Shaping a minibinder against tRNA 2-thiouridine synthesizing protein D

The starting design is an 85-residue, four-helix minibinder set against tRNA 2-thiouridine synthesizing protein D from Gammaproteobacteria. All structures and binding outcomes here are computed, not measured.

Target sequence: MKYLINVSAPPSSQSSLSALRFCRALLKQEHELLRVFFYGEGVYNANSLLSPPSDENNMEQLWREFAQTHKVELVVCIAAAVRRGLLNEEEAQRYDKPASNIQAPFIVSGLGQLVEASVLADRTMTFS

Starting design: SEEKEYLEKLVEILDSIEDPEPLVELFVDFLDGVDSEEDLEEFVDKFFDAFVSYAEEEGIELDEEDEEIVRSILKKIFKKQLRNQ

Modelled complex:
């Protein structure tokens, strides 16, 4: 089955880690993961500047390593990200900001891509 | 195909909306909440009305054919979620 996973749970929420564990499990069972879409407060999972204490998970690092290992697209809702101070290099230039804090393999996109992915997926699940 | 062309048109319109975050929230809420055929019709209508409101603020008008296509795509998405429960 082809899955779309939506994440609104921030990195401080156990639900973000639960989403990552579910993604690992579905790939282990040989399902297809089309992409993970981060929206609302979930966009903070893409923040490359996250620096939690050493005994806590860095959710950006965990998602990034997962996507690099499994070749999964990590898509961040551009509107939710920008309003929360999360910019990739292109958006930082567009808004004349001195720095960016979203990096590969996270990409930004919007509602159109979410709707398109929802047409393609067999199942969509949300972690909040 | 014709269905693919319509989806690409819809995606383009959705991506032209300046601040789509409330629509994203609404869309995902309806995906999670659809439990019946009655919900399906209600959620399609509610999302469509919100979408039209946002599109009008951007100066985009939909004719009757475009509206029917958008509703059809939304029904397909939400019906798939209902089937998987």
């Amino acid at each position: 089955m082809k899955y779309l996973i939506n994440v609104s749970a921030p990195p401080s929420s156990q639900s973000s880690l639960s989403a990552l564990r579910f993604c690992r499990a579905l790939l282990k069972q040989e399902h297809e993961l089309l992409r993970v879409f981060f929206y609302g407060e979930g966009v903070y999972n893409a923040n490359s500047l996250l620096s939690p204490p050493s005994d806590e998970n860095n959710m950006e690092q965990l998602w990034r390593e997962f996507a690099q290992t499994h070749k999964v697209e990590l898509v961040v809702c551009i509107a939710a990200a920008v309003r929360r101070g999360l910019l990739n290099e292109e958006e930082a230039q567009r808004y004349d900001k001195p720095a960016s804090n979203i990096q590969a393999p996270f990409i930004v996109s919007g509602l159109g891509q979410l709707v398109e992915a929802s047409v393609l997926a067999d199942r969509t699940m949300t972690f909040s | 195909s014709e269905e693919k062309e319509y989806l690409e048109k819809l995606v383009e319109i959705l991506d032209s909306i300046e601040d789509p975050e409330p629509l994203v929230e609404l869309f995902v809420d309806f995906l999670d909440g659809v439990d019946s055929e009655e919900d399906l019709e209600e959620f399609v209508d509610k999302f469509f009305d919100a979408f039209v409101s946002y599109a009008e603020e951007e100066g985009i008008e939909l004719d009757e054919e475009d509206e029917e296509i958008v509703r059809s795509i939304l029904k397909k998405i939400f019906k798939k979620q209902l089937r998987n429960q």

The binder's first, second and fourth helices surround a target helix bearing L111, G112, V115 and V119. The second also crosses target F37 and Y39 and presents acidic groups to target R83 and R84, while the fourth hydrogen-bonds to the target's backbone. Below, residues belong to the binder unless introduced as the target's.

Round 1 combines E3L, E21D and D32L. E3 has no steady contact, E21 forms salt bridges with target R83 and R84, and D32 hydrogen-bonds to target T126. Per the model, the trio probably impairs recognition severely. No reliable pose emerges; shortening one acid and removing another may break both polar links.

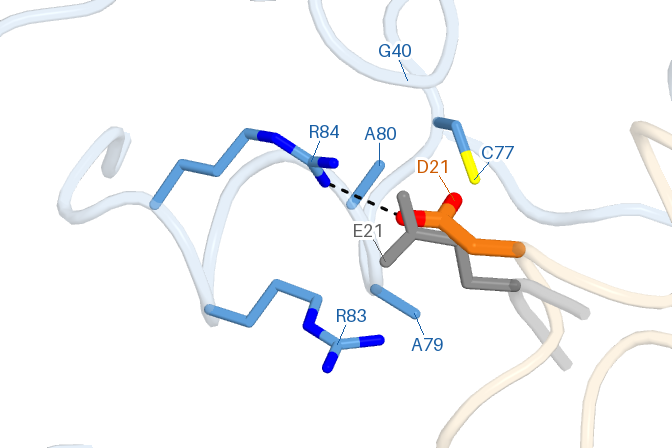
E21D near target R83 and R84, with the old side chain gray, the new one orange and target residues blue. Throughout, dashed lines are the polar contacts of just the one model drawn; the text counts only contacts that most of the models share.

Round 2 returns to the start with L14A, D35R and E61V. L14 rests against target L111, G112 and V115, while the two loop residues lack steady contacts. The bottom line is improved predicted binding, and this becomes the running best. A14 retains only target L111, but L10, V24 and F51 gain contacts with target V115, L114 and L111, respectively. Alanine may let the binder settle closer, though the loop changes, still off the interface, could contribute.

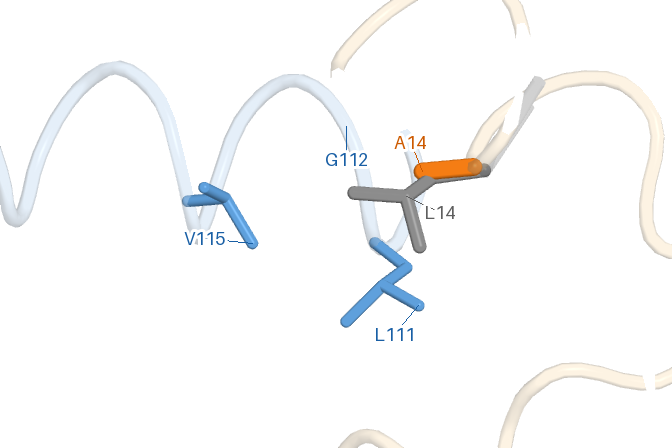
L14A beside target L111, G112 and V115.

Round 3 tries A14R, L23Y and I73N. A14 and L23 touch target L111, and I73 grazes target V119. Predicted binding strength seems far lower than for the running best. The binder cannot be placed with confidence, perhaps because larger, more polar groups crowd the target leucine.

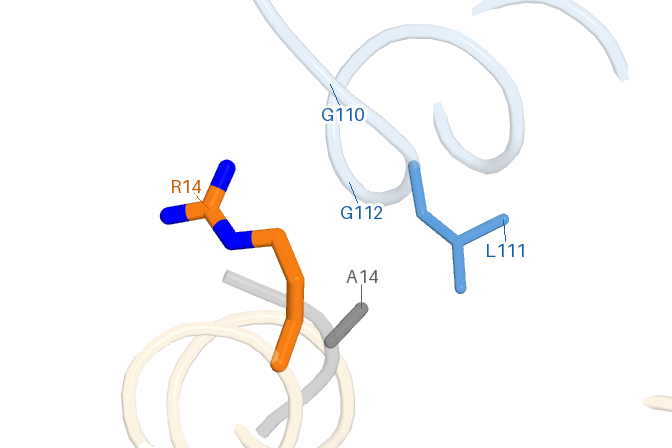
A14R beside target G110, L111 and G112.

Round 4 brings D19P, V24Q and I77T. D19 pairs with target R83, V24 nestles among target F37, Y39, L111 and L114, and I77 meets target S118 and V119. The variant is predicted to bind far worse. It finds no convincing pose, plausibly because a salt bridge disappears while two hydrophobic contacts turn polar.

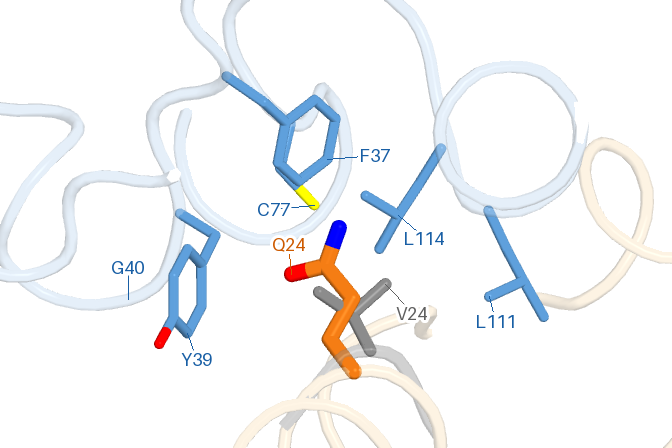
V24Q, laid onto the earlier pose, among target F37, Y39, L111 and L114.

Round 5 makes V11E, L31M and I73Y. V11 touches target G112, L31 skims target N6, S118 and T124, and I73 grazes target V119. Per the model, these changes probably impair recognition. E11, M31 and Y73 lie against target G112, T124 and V119, respectively, so the contacts do not explain the loss.

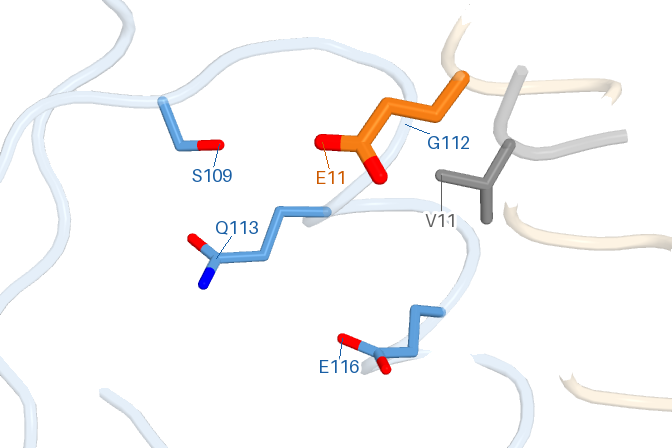
V11E near target G112, Q113 and E116.

Round 6 tests D19W, E21Q and Q85W. D19 pairs with target R83, E21 with target R83 and R84, and Q85 has no steady partner. The upshot is much poorer predicted binding. W19 only brushes the target, Q21 hydrogen-bonds to the backbone of target A80, and W85 stays free. Losing the salt bridges is the likeliest cause.

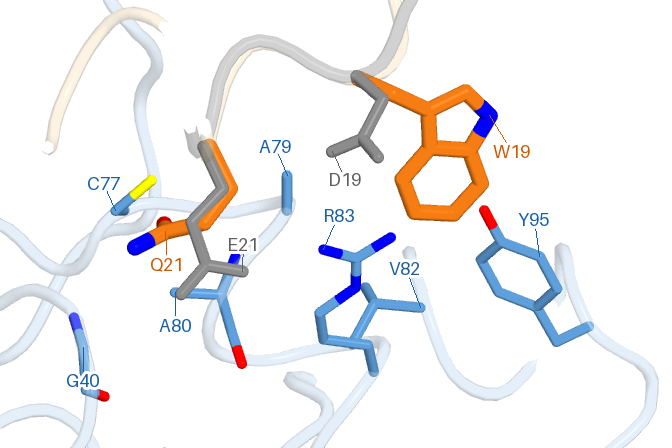
E21Q and D19W near target A79, A80, R83 and Y95.

Round 7 introduces L31K, F51I and N84D. L31 skims the target, F51 contacts target L111, and N84 hydrogen-bonds to the backbone of target D122. Computed binding strength seems far below that of the running best. K31 has no steady contact, while I51 and D84 merely graze target L111 and R123, respectively. Thinner packing may matter, as may aspartate's inability to donate asparagine's hydrogen bond.

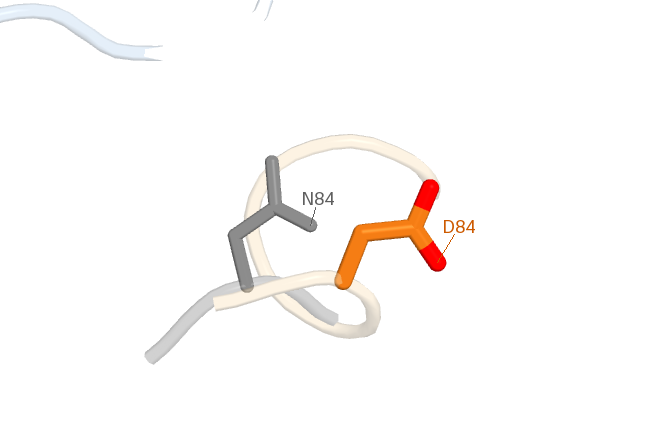
N84D, with the old binder laid onto the new pose.

Round 8 combines E3G, L10Y and L31F. E3 has no steady partner, L10 meets target V115, and L31 lies lightly by target T124. The variant is expected to bind much worse. Y10 and F31 lean on those same residues, leaving no clear explanation; the rings may fit poorly, or glycine may loosen the first helix.

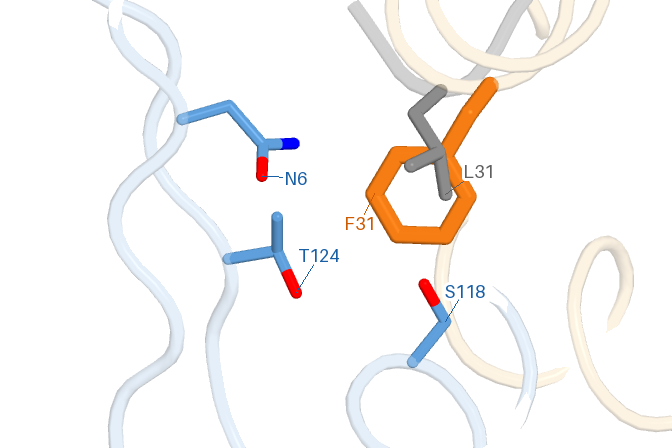
L31F near target N6, S118 and T124.

Round 9 makes only I77S, where isoleucine in the fourth helix covers target S118 and V119. Per the model, this probably impairs recognition greatly. S77 hydrogen-bonds to the backbone of both, but nearby K80 loses its bond to target S118 and its packing against target A121 and D122. New hydrogen bonds apparently cannot replace hydrophobic bulk here.

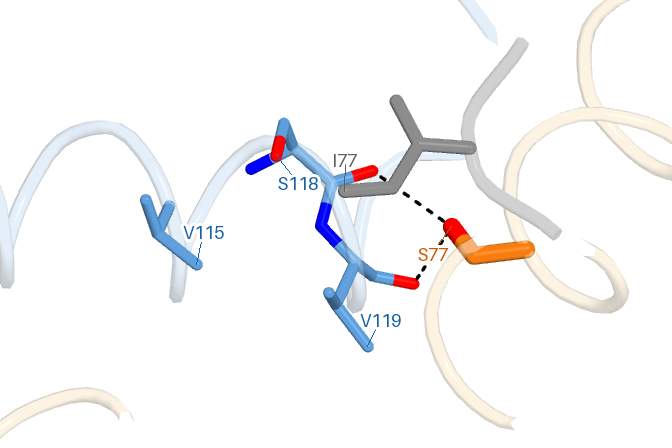
I77S beside target V115, S118 and V119.

Round 10 isolates V11E, at the valine touching target G112. The bottom line is essentially unaffected predicted binding, and the change is not kept. E11 holds that contact and approaches the like-charged target E116, while D15 loses its bond to target G112. This tolerance suggests that the loss in round 5 involves L31M or I73Y.

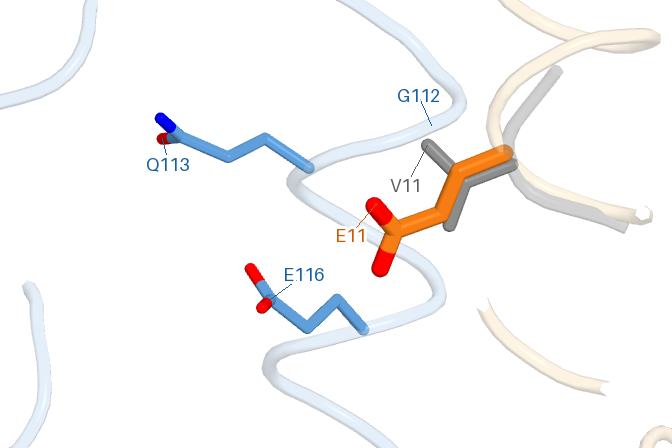
V11E beside target G112, Q113 and E116.

Round 11 tries E21Q, F27K and L31K. E21 pairs with the target arginines, F27 lies across target L114, V115 and S118, and L31 makes glancing contacts. Modelled binding strength seems far lower than for the running best. No dependable pose results; burying lysine in place of the ring is probably costly, on top of the lost salt bridges.

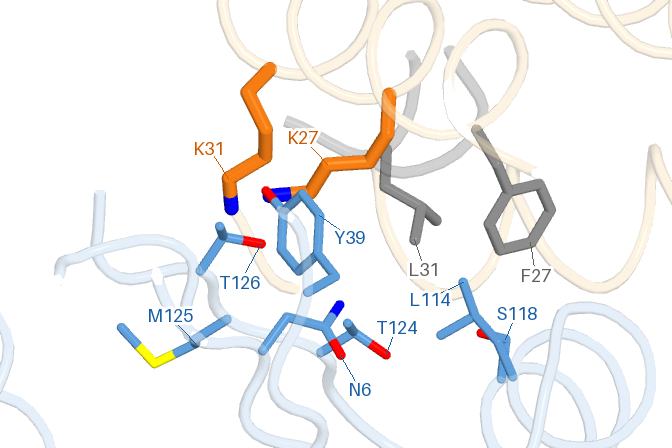
F27K and L31K, laid onto the earlier pose, near target L114, S118 and T124.

Round 12 makes D15N, where aspartate hydrogen-bonds to the backbone of target G112. The variant is predicted to bind about as well and is set aside. Asparagine makes the same bond, so the charge appears dispensable.

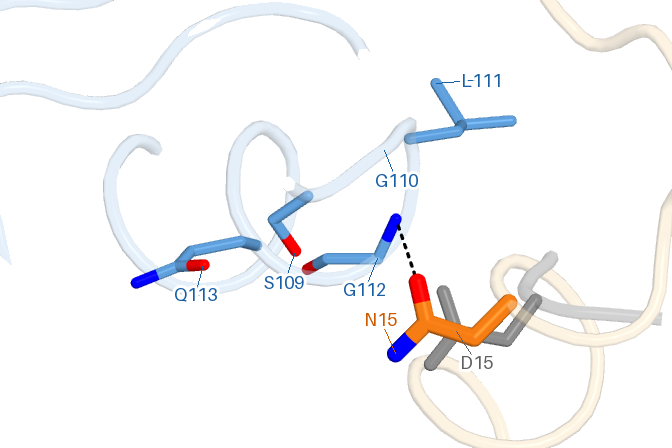
D15N near target G110, L111 and G112.

Round 13 tests L10M, at the leucine resting on target V115. Per the model, this probably enhances recognition, and it joins the running best. M10 touches the same valine and no contact is gained; its flexible, unbranched chain may simply fit more comfortably.

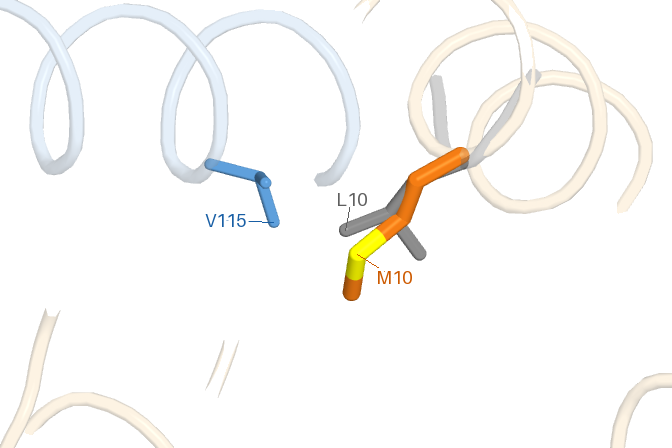
L10M beside target V115.

Round 14 brings E3L, P20D and I73V. E3 lacks a steady contact, P20 touches target A79, and I73 grazes target V115 and V119. The net result is improved predicted binding, and all three are carried forward. D20 hydrogen-bonds to the backbone of target L111 and E18 gains a salt bridge with target R94, although D15 loses its backbone bond. L3 and V73 touch only lightly. Aspartate suits the exposed amides at the start of a helix, where target L111 sits, but its contribution is not isolated.

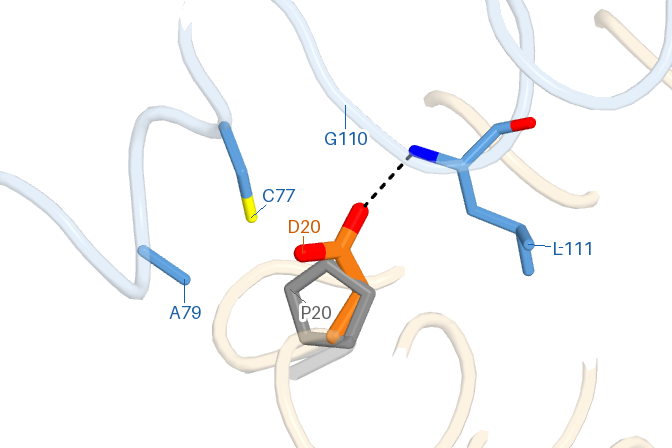
P20D near target A79, G110 and L111.

Round 15 combines L23I, F27H and F51L. L23 and F51 contact target L111, and F27 covers target L114, V115 and S118. Predicted binding strength seems far below that of the running best. No trustworthy pose is found, perhaps because the hydrophobic cradle around the target helix becomes smaller and more polar.

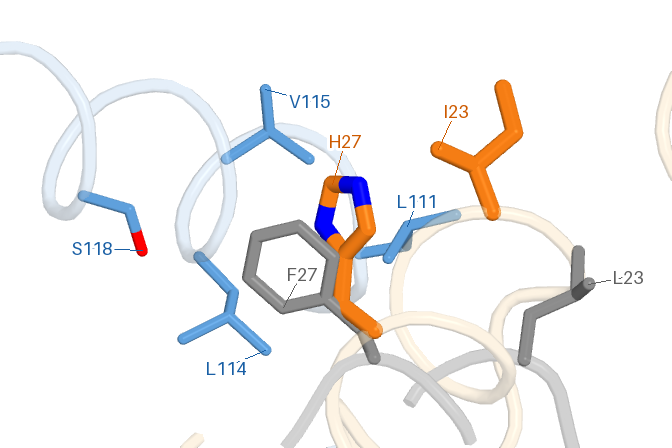
F27H and L23I, laid onto the earlier pose, beside target L111, L114, V115 and S118.

Round 16 makes E21Y, F27S and N84S. E21 bridges to target R83 and R84, F27 covers the target helix, and N84 hydrogen-bonds to target D122 and R123. The variant is computed to bind far worse. Its placement is uncertain, plausibly because three separate anchors are disturbed together.

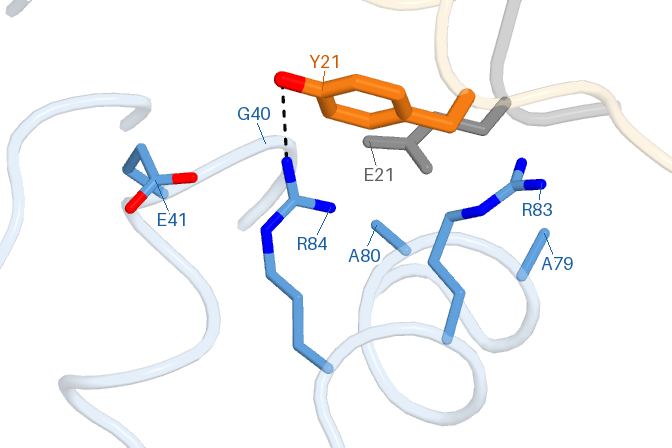
E21Y near target A80, R83 and R84.

Round 17 tries V11T, again at the valine facing target G112. Per the model, this probably leaves recognition intact, and the running best stands. Similarly shaped threonine keeps the contact, and L3 settles against target V119. Position 11 again seems to tolerate polarity.

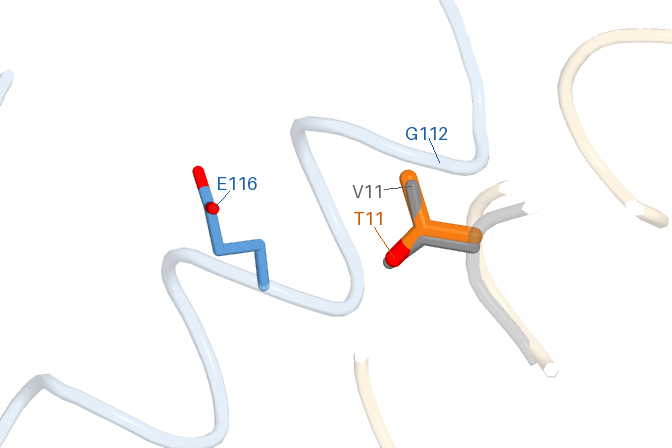
V11T near target G112 and E116.

The overall best design comes from round 14 and carries E3L, L10M, L14A, P20D, D35R, E61V and I73V. It is predicted to bind far better than the start, through a confidently modelled interface.

Final design: SELKEYLEKMVEIADSIEDDEPLVELFVDFLDGVRSEEDLEEFVDKFFDAFVSYAEEEGIVLDEEDEEIVRSVLKKIFKKQLRNQ

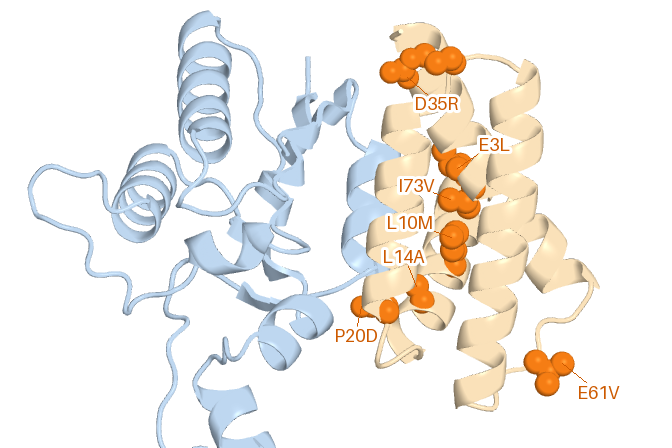
The final complex, with the target pale blue, the binder pale orange and side chains that differ from the start as orange spheres.

The predictions favor a hydrophobic cradle around target L111, L114, V115 and V119: flexible M10, small A14, aliphatic L23, V24 and I77, and aromatic F27 and F51. Around it, they favor acids at 19 and 21 facing the target arginines, aspartate at 20 for the backbone of target L111, and hydrogen bonds from D32, K80 and N84. Of these preferences, only M10 and I77 rest on single changes; the others are inferred from grouped changes and contacts.

Positions 11 and 15 appear to allow some variation. The predictions disfavor making the cradle polar, removing the charge at 21, and combinations that put bulky residues at 10, 14 or 73 or replace L31.